A phenylalanine on a strand, flanked by leucines and glutamates in the folded site, is the most distinctive residue on this face of a DUF3168 domain-containing protein from Bacillota. Its partner here is a 92-residue helical minibinder. All complex structures are predicted, and effects on binding are judged from those models rather than measured.

The target sequence is: MDAVDLYNNIYSVLANDEDVLNYLGIGASANDLTKEMHLQKRAKPLNIVDHIPLIAFYAPPGGERERGNELVYNTPFRFDIYTNDDVNLAHQIAKRIVALFEGKLMPFQGMENFESKFVTMYESDSGLQNAYCFTVVMQMSVSLDTDDC

The starting binder is: HLSEKETKKLFKKRLRDIIDLSKYLIKWIRRQHKRGKKFSDKEIEIILKIFDRLAEKQLQLFKKRAKDPEKVKRFQEVRQKLKEDLLREARQ

The predicted pose of the binder on its target:
């Protein structure tokens, strides 16, 4: 089981959601390159000013196997939402992210997504004077095949 | 290749993992029912597919390390029974 598969599956959910794409200002018909600039699979996004609003997302430390079920891996997953000082838009995107994952079984590629749970949300330092950053943390439950000896 | 004792130990591990997975999924189904969720036939199909894909992975991990057709047959029998339990639970 590869953590990269989780990143790609989360990207696919976000990149195929019309509401997310509309909130990002790129629309449901955006090409792949445009989507990749606004949905970045990394903690430190590139070219924030050029591609705001954007969502940067990654798995922070703290993943562990489910007690009593070694096939289920529980990991936090962090979504950092950058907007051009638009607090309401950042919160709208946060609500949509939660709605997309909370309590849902997702048909992931190369792994299975079980119930995802909202953990917390809070304001983060964007590192830029005119950018607002809002963070959502979800606990993602996914399949993990680890008996590769 | 594994010894007979190692093969039995691996088999028990793989079988226990799918049994535990079915219990996990049944608990999840029951939580959804308590929240008022009623699963469509398509949603039930997704639940069964999730179980079946993971069960298949466990079987292949066993077969990769052990050649024991009788245990493979037994695994498939338990797998089928667990799928039926999941279907029954999801339809409630």
């Amino acid at each position: 089981m590869d953590a990269v598969d989780l990143y790609n599956n989360i990207y696919s959910v976000l990149a195929n959601d019309e509401d997310v794409l509309n909130y990002l200002g790129i629309g449901a018909s955006a090409n792949d390159l445009t989507k990749e600039m606004h949905l970045q699979k990394r903690a430190k996004p590139l070219n924030i000013v050029d591609h705001i609003p954007l969502i940067a997302f990654y798995a922070p430390p703290g993943g562990e196997r489910e007690r009593g079920n070694e096939l289920v891996y529980n990991t936090p997953f962090r979504f950092d939402i950058y907007t051009n000082d638009d607090v309401n838009l950042a919160h709208q995107i946060a609500k949509r992210i939660v709605a997309l994952f909370e309590g849902k079984l997702m048909p992931f590629q190369g792994m299975e997504n079980f119930e995802s749970k909202f953990v917390t949300m809070y304001e983060s330092d964007s590192g830029l004077q005119n950018a607002y950053c809002f963070t959502v943390v979800m606990q993602m439950s996914v399949s993990l095949d680890t008996d590769d000896c | 290749h594994l010894s007979e004792k190692e093969t039995k130990k691996l088999f028990k591990k793989r079988l226990r993992d799918i049994i535990d997975l079915s219990k996990y999924l049944i608990k999840w189904i029951r939580r959804q029912h308590k929240r008022g969720k009623k699963f469509s036939d398509k949603e039930i199909e997704i639940i069964l597919k999730i179980f079946d894909r993971l069960a298949e992975k466990q079987l292949q991990l066993f077969k990769k390390r052990a050649k024991d057709p009788e245990k493979v047959k037994r695994f498939q029998e338990v797998r089928q029974k667990l799928k039926e339990d999941l279907l029954r639970e999801a339809r409630q």

That phenylalanine, target F114, meets L21 and L25 along with Y24 from the binder's first helix, and I50 and L54 from its second. Around them, binder K13 forms a salt bridge with target E70, R31 and R35 with target E115, R53 with target E112, and K57 with target D145. All mutations are in the binder, and the starting design is the first running best.

If D17E+L25N+R53H is made, binding is predicted to be poorer. Binder D17 originally lies against target L71, near the like charge of E70, and glutamate keeps that charge. The other mutations put a polar group where leucine touched target F114 and remove the arginine paired with target E112. The variant has no reliable modelled pose, and the three effects cannot be separated.

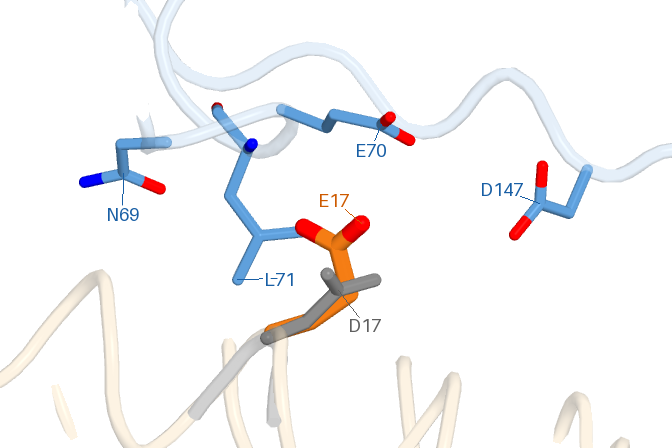
D17E laid onto the earlier design's pose, with the old side chain gray, the new one orange, and target N69, E70, L71 and D147 blue. Only one of the repeated predictions is pictured each time, with dashes for its possible hydrogen bonds; the discussion ignores those that don't recur across predictions.

Once K57Y is introduced, the design becomes a weaker binder in the prediction. Tyrosine cannot replace the lysine's salt bridge to target D145, a plausible cause, although the new ring's placement is uncertain.

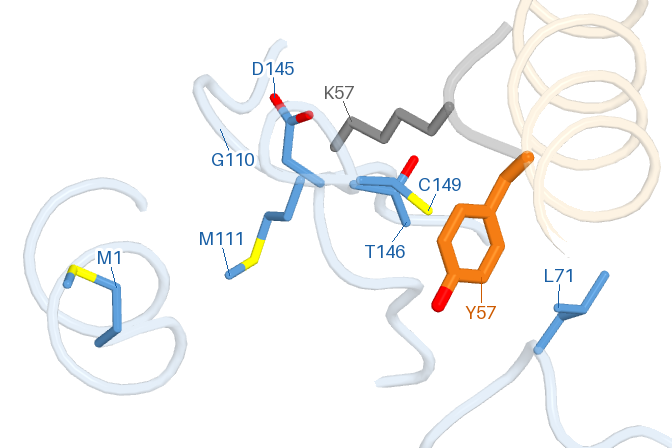
K57Y with target L71, D145 and T146.

Checked in silico, D20L looks like a wash, and it is not kept. Leucine rests on target N69 as aspartate did and adds a backbone hydrogen bond to it, an interaction that needs no particular side chain.

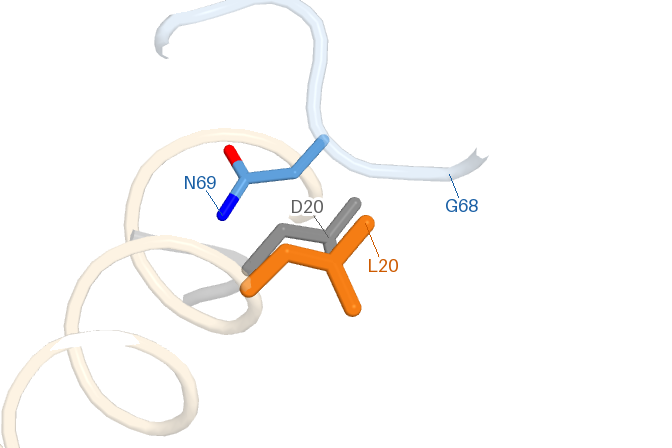
D20L beside target G68 and N69.

With I50M, the modelled association with the target seems to improve. This second-helix position touches target L105, E112 and F114 both before and after, so the contacts alone do not explain the gain. The longer, unbranched methionine may simply fit the surface more comfortably. I50M is carried forward.

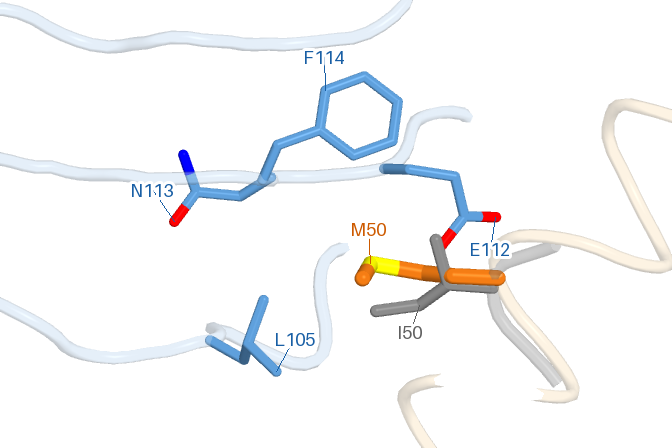
I50M among target L105, E112, N113 and F114.

L25V+R31H+L54R yields a binder expected to grip the target far less firmly than the running best. It shortens one leucine on target F114, gives up the arginine paired with target E115, and puts a charge where binder L54 lay against target E112, F114 and S143. Disruption of the nonpolar centre is a reasonable inference, but no dependable structure confirms it.

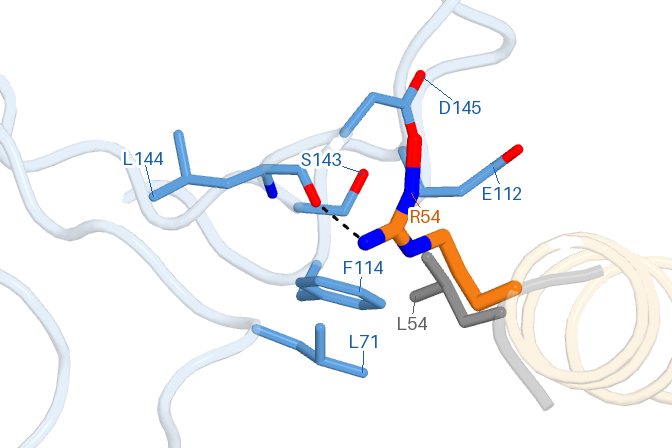
L54R with target E112, F114 and S143.

If D17F is made, predicted binding is poorer. Removing an acid near target E70 ought to relieve repulsion, yet the complex can no longer be modelled with confidence. The ring may be too bulky for the space beside target L71.

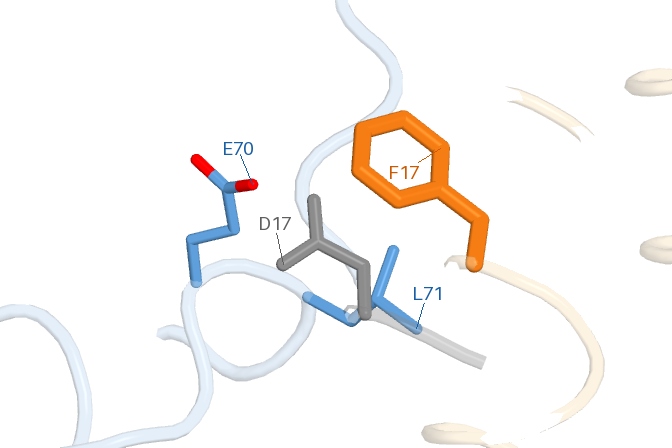
D17F next to target E70 and L71.

Once R53Y is introduced, the binder is computed to bind more weakly, and its position becomes uncertain. As in the earlier design containing histidine here, the arginine that pairs with target E112 is gone, which suggests that its charge matters.

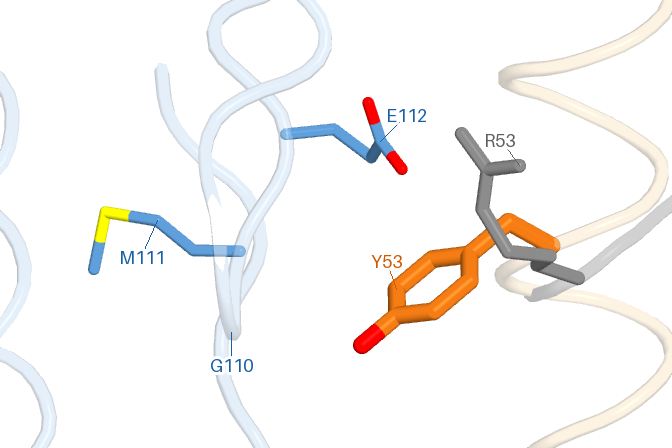
R53Y with target G110, M111 and E112.

In silico, Q58L looks like neither an upgrade nor a downgrade, so glutamine stays. Both side chains touch target L71. Elsewhere, binder D17 loses contact with target L71 and binder L54 with target S143, perhaps offsetting any benefit of added hydrophobicity.

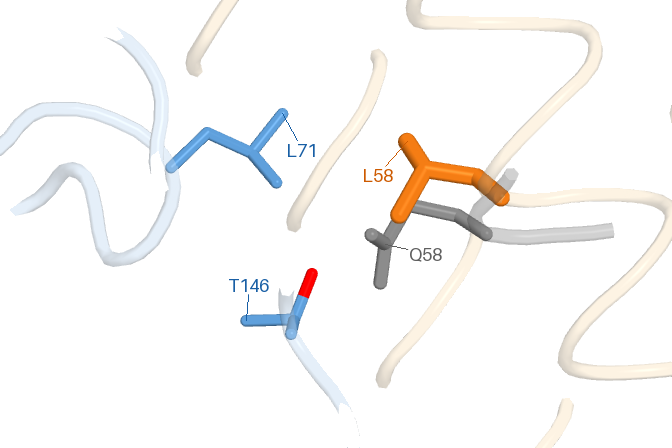
Q58L near target L71 and T146.

With D17Y, the predicted association seems to deteriorate. No trustworthy pose shows what replaces the aspartate's contact with target L71. Tyrosine fares like phenylalanine, strengthening the inference that an aromatic ring is a poor fit against this target loop.

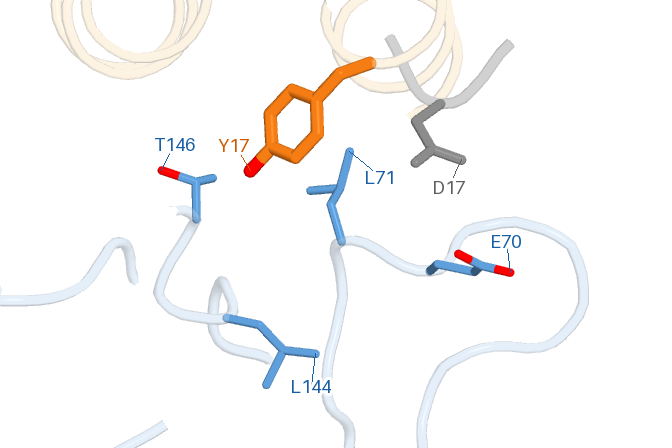
D17Y with target E70, L71, L144 and T146.

K13R+L21A+I47L yields a binder predicted to hold the target far less firmly than the running best. The mutations facing target E70 and L105 are conservative, whereas alanine removes most of a leucine that spans target L71 and F114. L21A is therefore the natural suspect, but it is not tested alone, and the model offers no convincing complex.

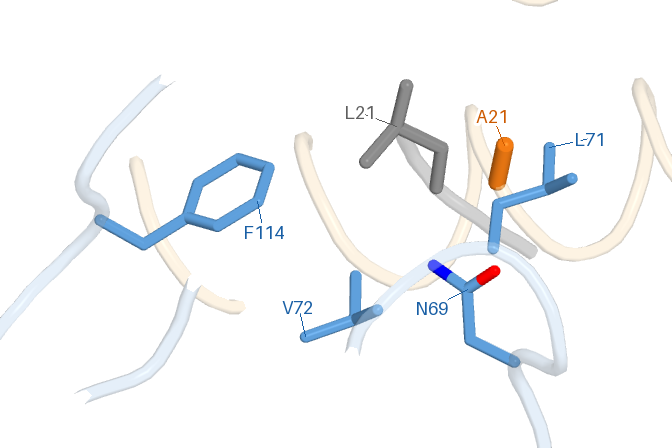
L21A with target N69, L71, V72 and F114.

If Q32G is made, computed binding is comparable. The first-helix glutamine only grazes target G103, and glycine makes no lasting contact, so there is apparently little to lose, even though binder M50 slips off target L105. The running best is unchanged.

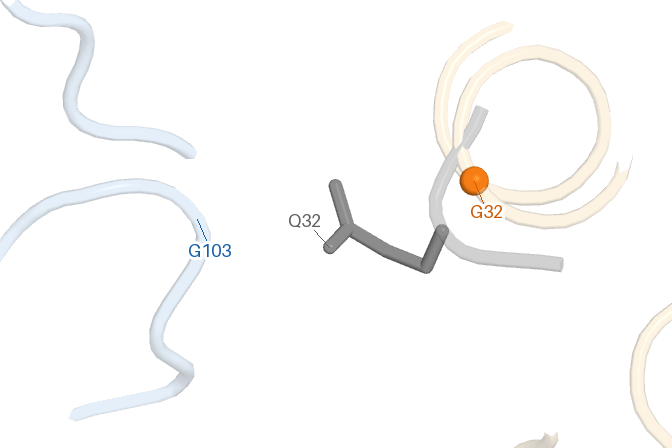
Q32G near target G103.

Once L61F is introduced, the design is predicted to bind more tightly. The second-helix leucine scarcely reaches target T146, D147 and D148, while phenylalanine settles against T146. The larger side chain probably closes a gap at this edge of the site, and it is kept.

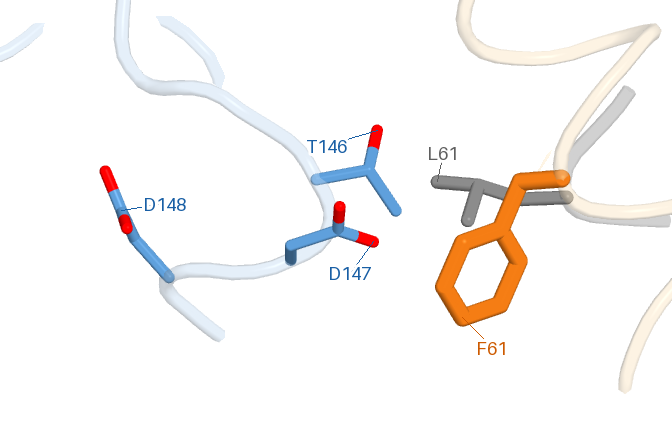
L61F with target T146, D147 and D148.

Checked in silico, W28Y looks like an upgrade. Tyrosine preserves the tryptophan's packing against target L105 and E115 and adds a hydrogen bond to the backbone of target G103. Binder Q32 also gains a hydrogen bond to target E115, and binder M50 reaches target M106 and P107, so the benefit may be partly indirect. Y28 joins the running best.

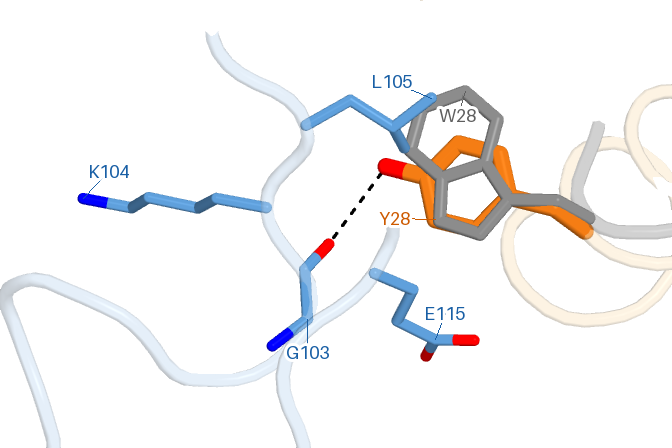
W28Y with target G103, K104, L105 and E115.

With D17L+Y28I+I46L, the modelled association seems to improve. Binder L17 lies against both target E70 and L71, with neither a negative charge nor an aromatic ring. Binder I28 trades the tyrosine's contacts with target G103 and L105 for F114, while still touching E115. Binder L46 covers target L105, M106 and P107, a loop that isoleucine only brushed.

Nearby, binder K13 regains its salt bridge to target E70, binder R35 switches from target E115 to E102, and binder F39 meets target L105. The links from binder R14 to target D147 and from binder Q32 to target E115 disappear. Broader nonpolar packing plausibly outweighs these losses, though no single mutation can take the credit. All three are carried forward.

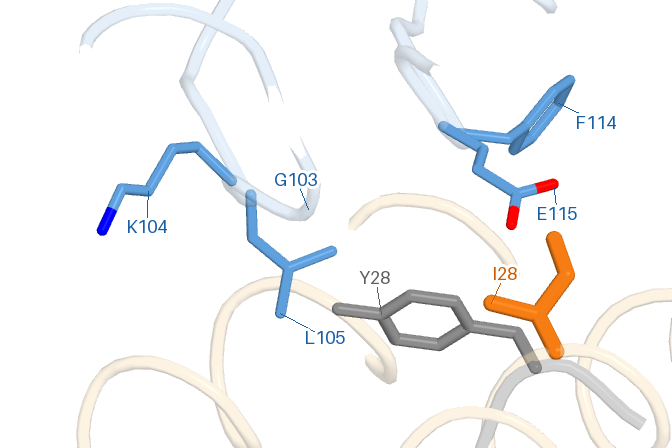
Y28I with target G103, L105, F114 and E115.

L17T+D20H+L54N yields a binder expected to grip less firmly than the running best. Threonine keeps the contacts with target E70 and L71, and histidine replaces a backbone hydrogen bond to target N69 with bonds to E70 and the G68 backbone. Asparagine, however, touches target L71 in place of E112, F114 and S143, and binder L21 loses target L71. The new polar contacts seem not to repay the lost central packing.

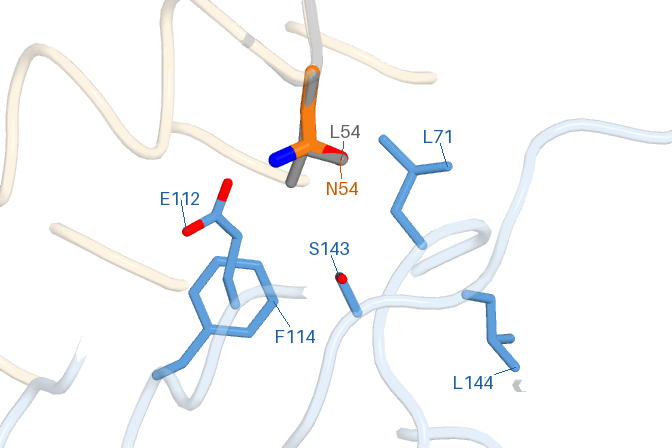
L54N with target L71, E112, F114 and S143.

If Q32Y is made, binding is predicted to be comparable. The ring rests on target G103, which glutamine hardly reaches, and binder M50 picks up target F114, but neither contact brings a clear benefit. Glutamine is retained.

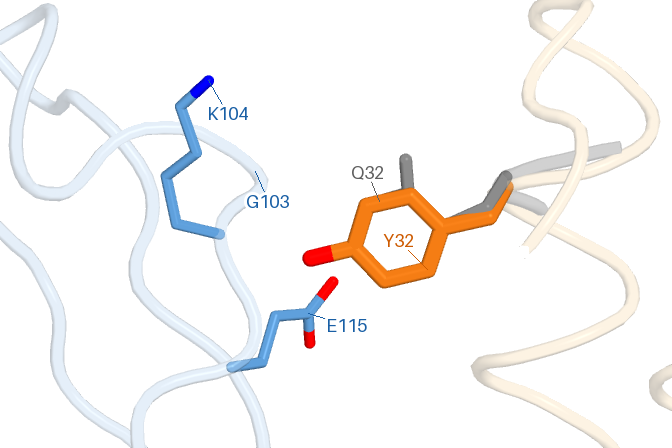
Q32Y beside target G103, K104 and E115.

Once F39Y is introduced, computed binding is neither tighter nor weaker. Either ring in this binder loop leans on target L105, the hydroxyl finds no target partner, and binder L46 loses touch with target P107. The mutation is not kept.

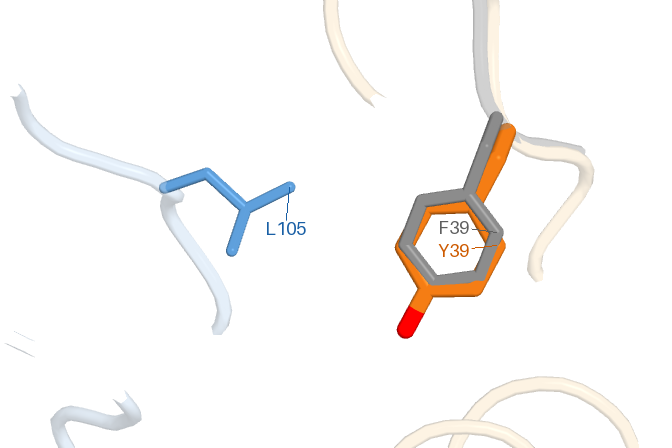
F39Y next to target L105.

Checked in silico, K13R+L25Y+F39M looks like a wash, although the binder shifts on the target. Arginine keeps the salt bridge to target E70 and adds contacts with L71 and C149. Binder position 25 moves from target F114 to L105, while methionine gives up the phenylalanine's hold on L105 and binder L21 leaves target L71. Gains near the target's C-terminus may balance these losses, and the running best stands.

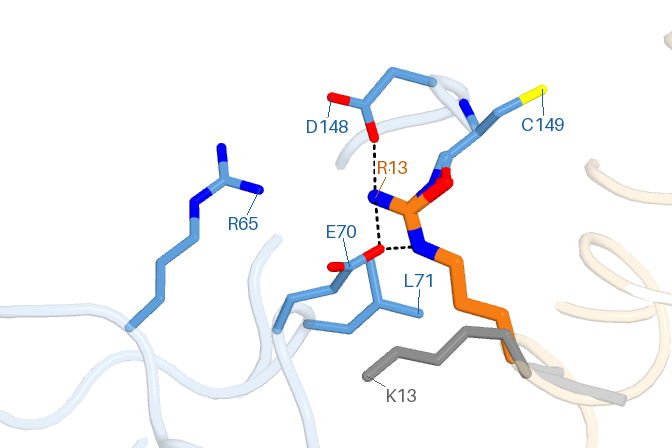
K13R, with the old binder laid onto the new pose, near target E70, L71 and C149.

The overall best design is the one produced by D17L+Y28I+I46L. Relative to the start it carries D17L+W28I+I46L+I50M+L61F, and it is predicted to bind far better, with a confidently modelled interface.

Its sequence is: HLSEKETKKLFKKRLRLIIDLSKYLIKIIRRQHKRGKKFSDKEIELILKMFDRLAEKQLQFFKKRAKDPEKVKRFQEVRQKLKEDLLREARQ

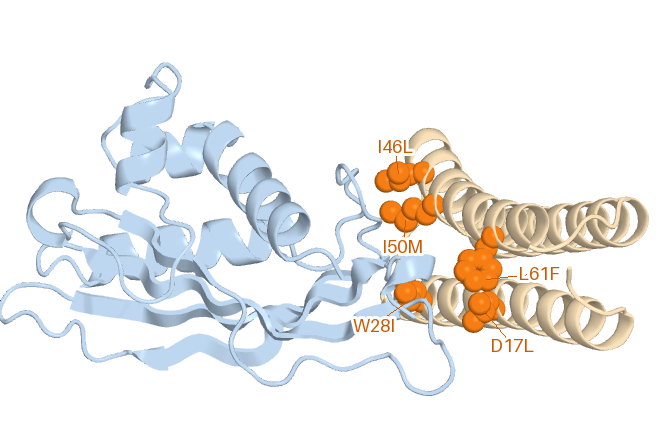
The whole final complex, with the target pale blue, the binder pale orange, and side chains that differ from the start as orange spheres.

The predictions favor a nonpolar centre around target F114, supplied by binder L21, Y24, L25, I28 and L54. They favor extending it to one side with leucine at binder position 17 against target L71, and to the other with binder F39, L46 and I47 against the target's L105 loop, though both new leucines are supported only in combination. Methionine at binder position 50 and phenylalanine at 61 each help alone, even if F61 shows no steady contact in the final model.

At the rim, the models favor positive side chains, with binder K13, R31, R35 and R53 facing target E70, E115, E102 and E112, respectively. Binder positions 20, 32 and 58 tolerate the single mutations tried. The predictions disfavor aromatic rings at binder position 17, tyrosine in place of R53 or K57, and, on the evidence of combined mutations, a shortened L21 or a polar or charged replacement for L54.